The target is the acyl-CoA thioester hydrolase YbgC from Bacteroidota.

Target sequence: MIHSTHSIRVRYAETDPMKYVYYGNYATYFELGRVELFRSIGVSYDEIEKQGIWLPVSDYKIKYLKPALYDQKLEIHTFMRKIPGVRIEFEYEIYNENGIKITEASTTLFFLNSETQKVIKCPDFLMKLIEENWKEEEH

Starting nanobody, numbered sequentially along the chain: QVQLQESGGGLVQAGGSLRLSCAASGSVISSSVTTWYRQAPGKQREWVATMQNNGRTDYASSVEGRFTLSRDNAKNTVYLQMNSLKPEDTAVYYCNLHRGRRQYWGQGTQVTVSS

A model of the two together, with the target as the first chain:
């Protein structure tokens, strides 16, 4: 699997009148997680798109366990646990400053040729980067 | 199963330094996220610093500039260098290792900073 982490500090604009992160804003934290995971294996989202490949989200699931507040630091863990085919799956966990998991989520994306608009398999250049950085999980 | 052992705690005067070690069983540090937490009596556990598996580090604002993470993959150990210690840094320091879906905790090491 590939495991990446990044941290964010909750901004005021991300919170709602209850002072909690608005439930819709979590998607942006997970988008950053996918971007950082790809960077950790040597490619940017922009480089993928310049190769004529789009990655639309087909599914998004989230479980809100505890709220996050303005000015808290959150640690976002992003996992790719399966070698991609036509679809690429990501799992996410968010931890607060007390080390408590506050959020679980997943996204599924699929590979699309931007010119032909056809669904494709994970491109060879990306598959090579994923395989080169793949770590076995001990269980 | 991964086992974690913290060490390097002790009593030190304010302004002093300590280096904490988190040693893991097996060759897992380079593929894991290692986090230091601390807990003072009667307080909630507090995040201190994180070593990502790619070697990037992040610090709580209360310790930034004073604490430094490093690692030795050959010894399967992460270090927390604590400089310019203050009485407010007094706590039990815990190492957490996050690998895949599993987390592992050490038993903690006491750090006491006297005035």
């Amino acid at each position: 699997m590939i495991h990446s982490t990044h941290s964010i500090r909750v901004r005021y604009a991300e919170t709602d009148p209850m002072k909690y992160v608005y439930y819709g804003n979590y998607a942006t934290y997970f988008e950053l997680g996918r971007v950082e995971l790809f960077r950790s294996i040597g490619v940017s989202y922009d480089e993928i798109e310049k190769q004529g490949i789009w990655l639309p989200v087909s599914d998004y699931k989230i479980k809100y366990l505890k709220p996050a507040l303005y000015d808290q630091k959150l640690e976002i863990h992003t996992f790719m646990r399966k070698i991609p085919g036509v679809r690429i799956e990501f799992e996410y966990e968010i931890y607060n400053e007390n080390g408590i998991k506050i959020t679980e989520a997943s996204t599924t994306l699929f590979f699309l040729n931007s010119e032909t608009q056809k669904v494709i398999k994970c491109p060879d250049f990306l598959m090579k980067l994923i395989e080169e950085n793949w770590k076995e999980e001990e269980h | 199963q991964v086992q974690l052992q913290e060490s390097g705690g002790g009593l030190v005067q304010a302004g002093g330094s300590l280096r904490l070690s988190c040693a893991a069983s097996g060759s897992v540090i380079s593929s894991s996220v290692t986090t230091w937490y601390r807990q003072a009596p009667g307080k909630q556990r507090e995040w201190v610093a994180t070593m990502q598996n790619n070697g990037r580090t992040d610090y709580a604002s209360s310790v930034e500039g004073r604490f430094t993470l490093s690692r030795d993959n050959a010894k399967n150990t992460v270090y927390l260098q604590m400089n310019s210690l203050k009485p407010e840094d007094t706590a039990v320091y815990y190492c957490n290792l996050h690998r895949g879906r599993r987390q592992y905790w050490g038993q903690g090491t006491q750090v006491t900073v006297s005035s």

Every structure and effect described here comes from a computer prediction, not a measurement.

## Variant 1: Q52→R

The template, meaning the best design so far, is initially the starting nanobody. Its Q52, in CDR2, packs against target T5 and hydrogen-bonds to that residue's side chain and backbone. Which is predicted to bind more strongly, Q52→R or the template?

Result: The template, by far. The variant has no reliable pose. Arginine may be too long to reproduce glutamine's contacts in this design.

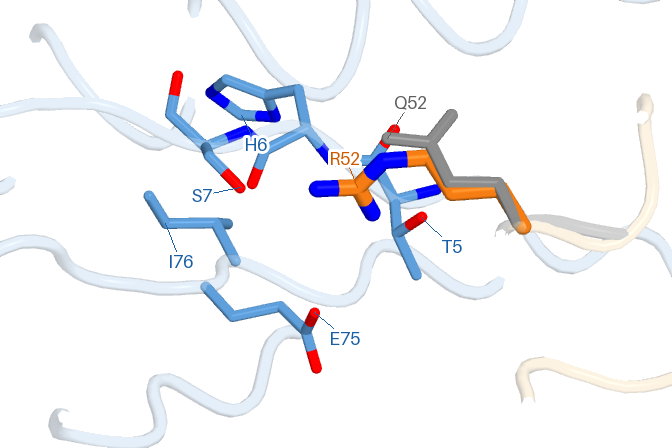
Q52→R overlaid on the template's pose near target T5, S7 and E75, with the old side chain gray, the new one orange and target residues blue. Each close-up shows one of several predicted models, with close polar atoms joined by dashes; the description keeps to bonds found in a majority of the models.

## Variant 2: D58→E

Binder D58, in CDR2, hydrogen-bonds to target S7 and forms a salt bridge with K73. Is D58→E an upgrade for predicted binding?

Result: No, it is a sideways move, and the template stays. Glutamate loses both contacts and approaches the like-charged target E75. Binder T50 stops packing on E75, and Y59 loses its backbone bond to K73. These contacts seem dispensable here.

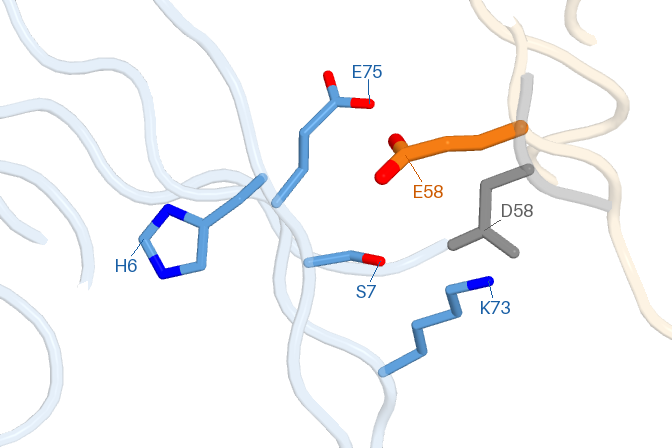
D58→E beside target S7, K73 and E75.

## Variant 3: R101→H

In CDR3, binder R101 forms a salt bridge with target E91 and lies against R81 despite their shared charge. What does R101→H do to predicted binding?

Result: It weakens it greatly, leaving no dependable pose. Shorter and mostly neutral, histidine probably cannot replace arginine's reach to an acidic partner.

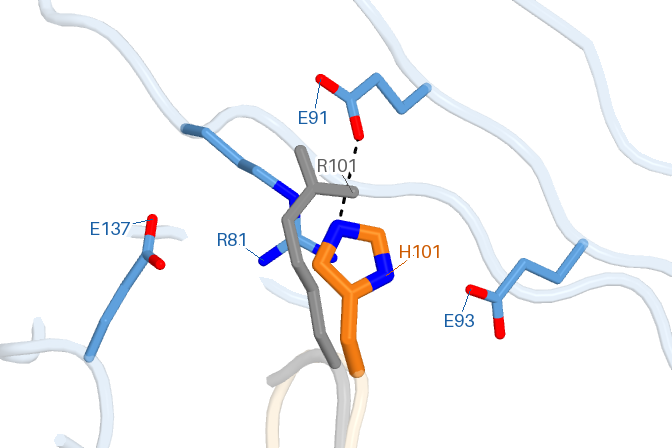
R101→H among target R81, E91, E93 and E137.

## Variant 4: R99→D

Binder R99, also in CDR3, packs against target E138 and forms a salt bridge with it. After R99→D, is the binder expected to attach better?

Result: Yes, far better, and this becomes the template. D99 only grazes target M1. Binder H98 gains a hydrogen bond to target Y95 while Q103 loses one, and the T50 packing and Y59 bond disappear. The contacts do not explain so large a gain; perhaps aspartate favors a better loop shape.

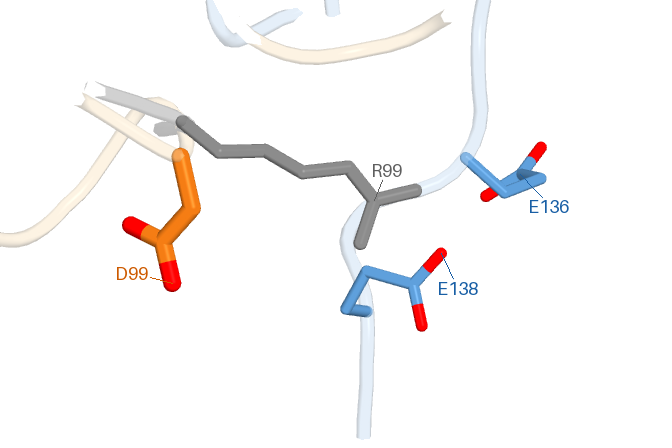
R99→D near target E136 and E138.

## Variant 5: G100→W

The backbone of binder G100, in CDR3, hydrogen-bonds to target R81. How does G100→W rank against the template in predicted binding?

Result: Far below it, with no convincing pose. Glycine allows close approach and unusual backbone angles, and a bulky indole plausibly interferes with either.

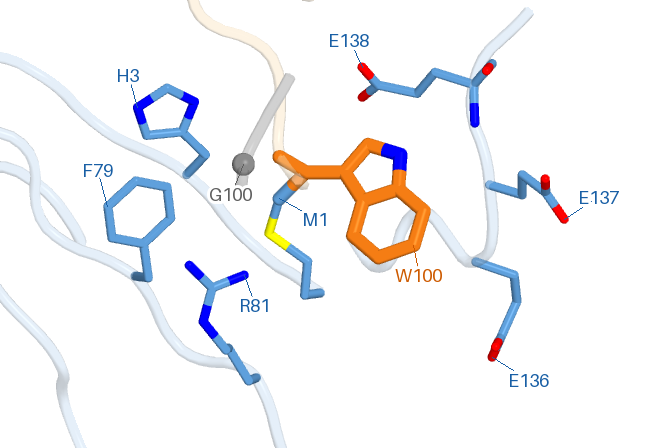
G100→W among target F79, R81 and E136 to E138.

## Variant 6: Q103→R

Binder Q103, late in CDR3, packs against target Y95. Does Q103→R count as an upgrade in the prediction?

Result: Yes, and it joins D99 in the template. R103 keeps the Y95 packing and adds a hydrogen bond to the backbone of target G99, although binder H98 loses its bond to Y95. Arginine's length likely lets it lie along the ring while reaching the loop beyond.

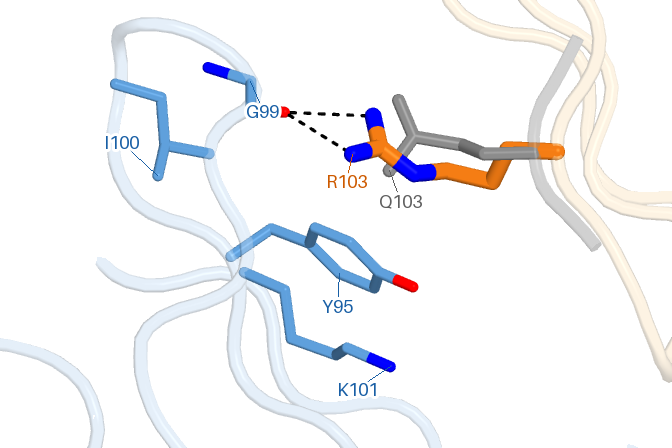
Q103→R beside target Y95 and G99.

## Variant 7: D58→E

In the current template, binder D58 forms a salt bridge with target K73. What is the computed effect of D58→E now?

Result: Binding holds steady, and D58 stays. Glutamate trades the bridge for a hydrogen bond to target S7 and again sits near E75. Two neutral outcomes suggest that this bridge contributes little.

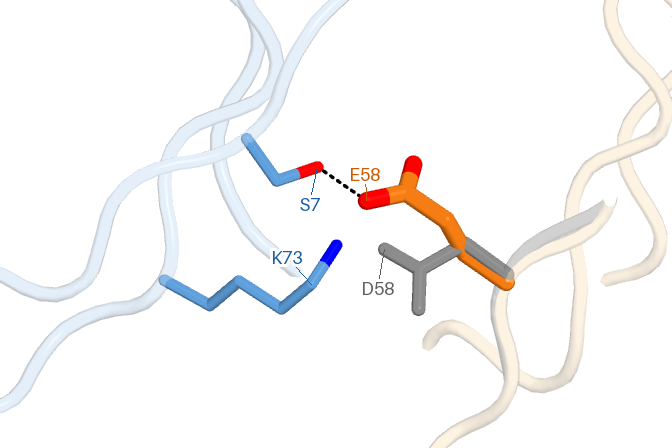
D58→E with target S7 and K73.

## Variant 8: D99→E

Binder D99 makes only glancing contact with target M1. Does the modelled binder hold on better after D99→E?

Result: No, much less well. E99 comes close to the like-charged target E138. Binder G100 loses its bond to R81, and R101 leaves target E137 to pair with E91 and pack on R81. Binder H98 gains a bond to H77. Repulsion may contribute, but the shifted contacts suggest that one extra methylene disturbs the whole loop.

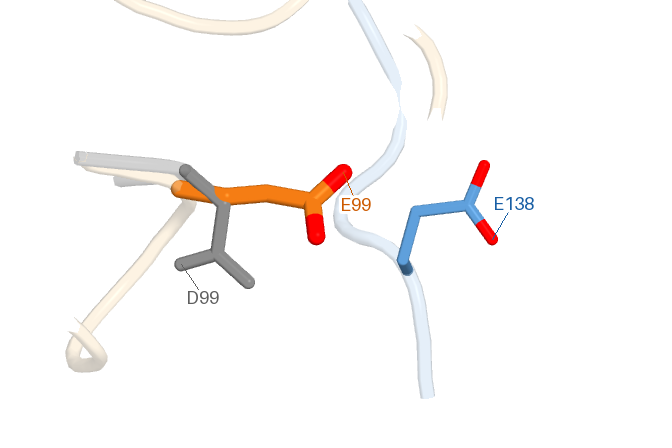
D99→E next to target E138.

## Variant 9: H98→F

Binder H98, in CDR3, packs among target H3, H77, F79 and Y95 and hydrogen-bonds to E93. Which should bind more strongly in the model, H98→F or the template?

Result: The template, by a wide margin; the variant finds no trustworthy pose. Phenylalanine is aromatic but larger, and cannot hydrogen-bond to E93. This site probably needs a compact, polar ring.

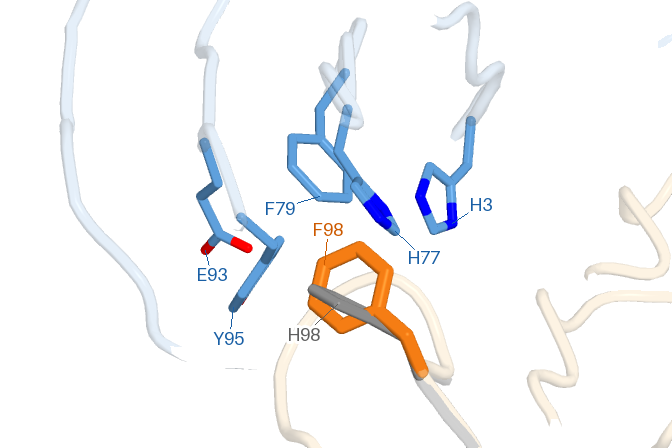
H98→F overlaid on the template's pose among target H3, H77, F79, E93 and Y95.

## Variant 10: V33→A

In CDR1, binder V33 packs against target H3, T5 and H77. Is V33→A a predicted upgrade?

Result: No, it is a downgrade. Alanine only brushes those three residues, so valine's two additional methyl groups likely supply useful packing against the target's strands.

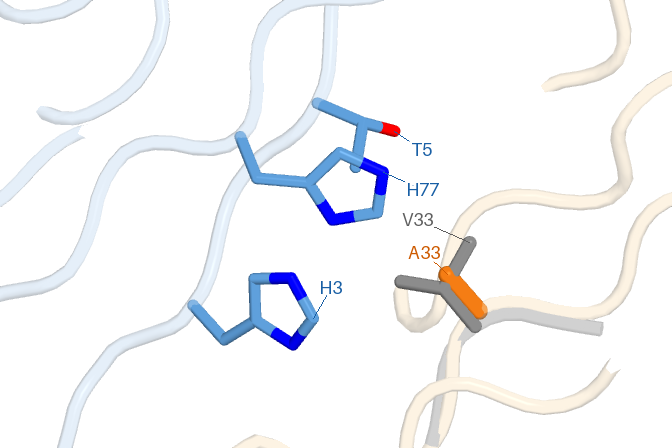
V33→A facing target H3, T5 and H77.

## Variant 11: T35→S

Binder T35, in CDR1, makes slight contact with target E75. What happens to predicted binding with T35→S?

Result: Nothing notable, and T35 stays. Serine touches E75 just as lightly, and binder S30 gains a backbone hydrogen bond to target K135. Threonine's methyl group seems to matter little.

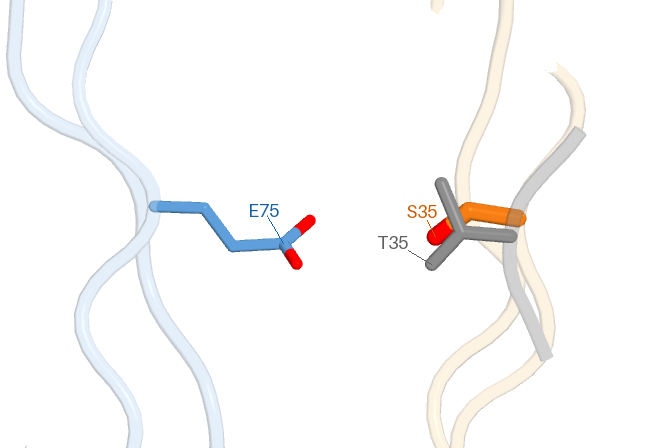
T35→S near target E75.

## Variant 12: G100→D

Binder G100 still makes its backbone hydrogen bond to target R81. Is attachment predicted to improve with G100→D?

Result: No, it is far poorer, and the pose becomes uncertain. Aspartate could in principle pair with R81, yet it fares as tryptophan does. The shared explanation is probably a need for glycine's small size or flexibility.

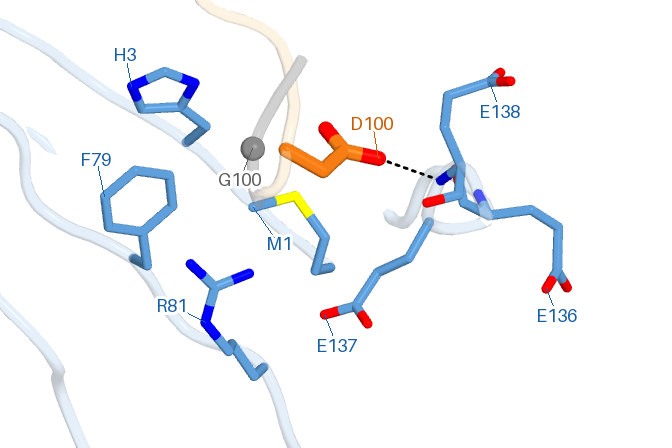
G100→D among target F79, R81 and E136 to E138.

## Variant 13: N54→L

Binder N54, in CDR2, has no consistent contact with the target. How does N54→L compare with the template in expected binding?

Result: They look equivalent, so N54 stays. Leucine packs against target S40, but a small polar partner presumably offers little hydrophobic surface to bury.

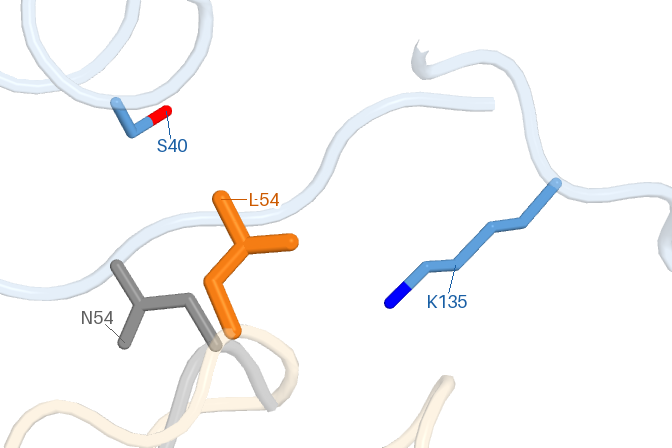
N54→L with target S40 and K135.

## Variant 14: D99→L

Binder D99 has only its faint contact with target M1. Is D99→L an upgrade for computed binding?

Result: No, it is a large downgrade. Leucine packs on target E138. As with glutamate, binder G100 loses its R81 bond, while R101 packs on R81 and pairs with E91. Positive, negative and nonpolar alternatives all trail aspartate, which points to a role for its short polar side chain in shaping the loop.

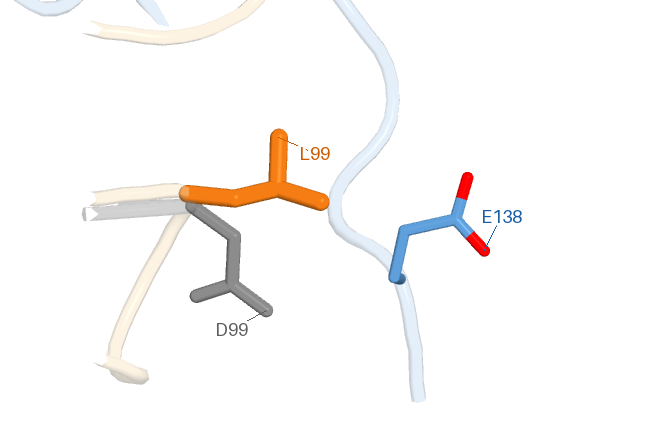
D99→L next to target E138.

## Variant 15: S27→D

Binder S27, in CDR1, just skims target E138. What does S27→D do to modelled binding?

Result: It leaves binding about the same, and S27 stays. Aspartate also only skims E138, probably too distantly for the like charges to matter.

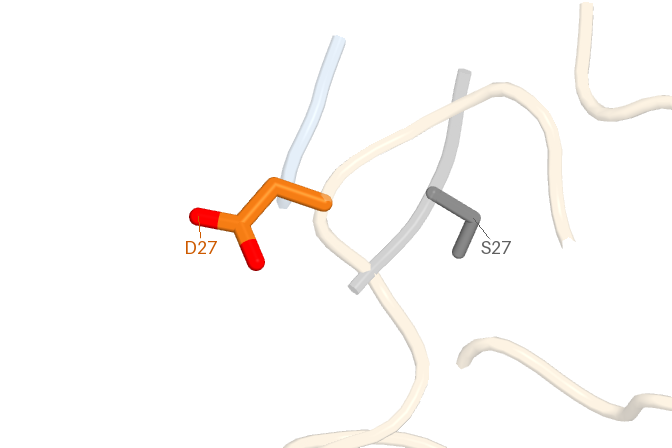
S27→D with the template overlaid on the variant's pose, and no target residue near enough to draw.

## Variant 16: Q52→R

In the template carrying D99 and R103, binder Q52 hydrogen-bonds to the side chain and backbone of target T5. After Q52→R, is the binder predicted to attach better?

Result: Yes, and the swap enters the template. R52 keeps a hydrogen bond to T5 and adds a salt bridge with target E75. That likely outweighs binder T50 losing its bond to E75 and V33 losing its packing on H3.

The same swap is strongly unfavorable in variant 1, so arginine's length alone cannot explain that outcome. The two CDR3 swaps may steady the complex enough to accommodate it, though their separate roles in this reversal are untested.

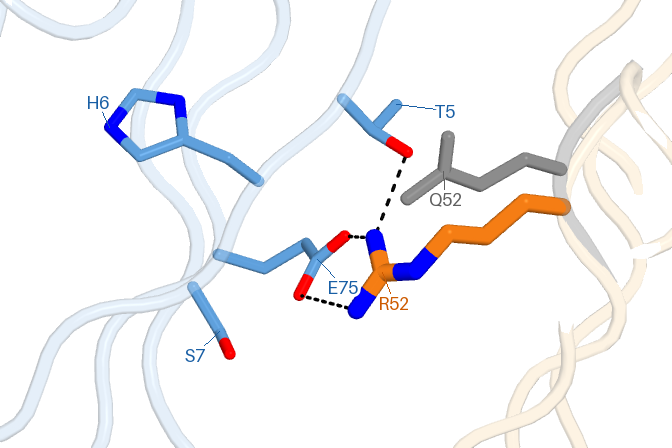
Q52→R beside target T5, S7 and E75.

## Variant 17: N53→R

Binder N53, in CDR2, hydrogen-bonds to the backbone of target H3. Which has the stronger predicted binding, N53→R or the template?

Result: The template, by a long way. No credible pose emerges for the variant. Asparagine's short amide suits a nearby strand backbone, and arginine probably overshoots it.

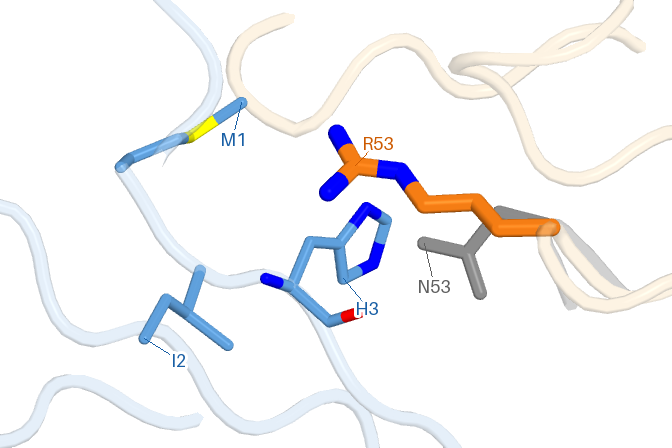
N53→R overlaid on the template's pose near target M1, I2 and H3.

## What the predictions favor

The best design carries Q52→R + R99→D + Q103→R. It has a confidently modelled interface and is predicted to bind far better than the starting nanobody.

Final sequence: QVQLQESGGGLVQAGGSLRLSCAASGSVISSSVTTWYRQAPGKQREWVATMRNNGRTDYASSVEGRFTLSRDNAKNTVYLQMNSLKPEDTAVYYCNLHDGRRRYWGQGTQVTVSS

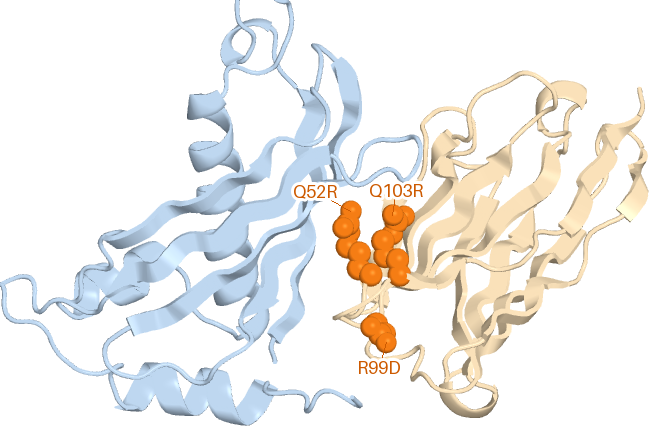
The final complex, with the target pale blue, the binder pale orange and the changed side chains as orange spheres.

On the target's strands, the predictions favor a polar ring at binder position 98, where histidine packs among H3, H77, F79 and Y95 and bonds to E93. They also favor valine's bulk at 33 against target H77 and a short amide at 53 for the H3 backbone. Binder Y37, R45 and W47 hold the target's E97 to G99 loop, but are untested.

In CDR3, the preference is for aspartate at 99, despite its scant contact, and glycine at 100, whose backbone bonds to target R81. Arginine suits 101, pairing with target E137, and 103, spanning target Y95 and G99. At 52 it reaches target E75, but helps only in the design with the revised CDR3.

The swaps to avoid are those that lengthen 53, shrink 33, remove the polar ring at 98, or replace D99, G100 or R101. Those tried at binder positions 27, 35, 54 and 58 make little predicted difference.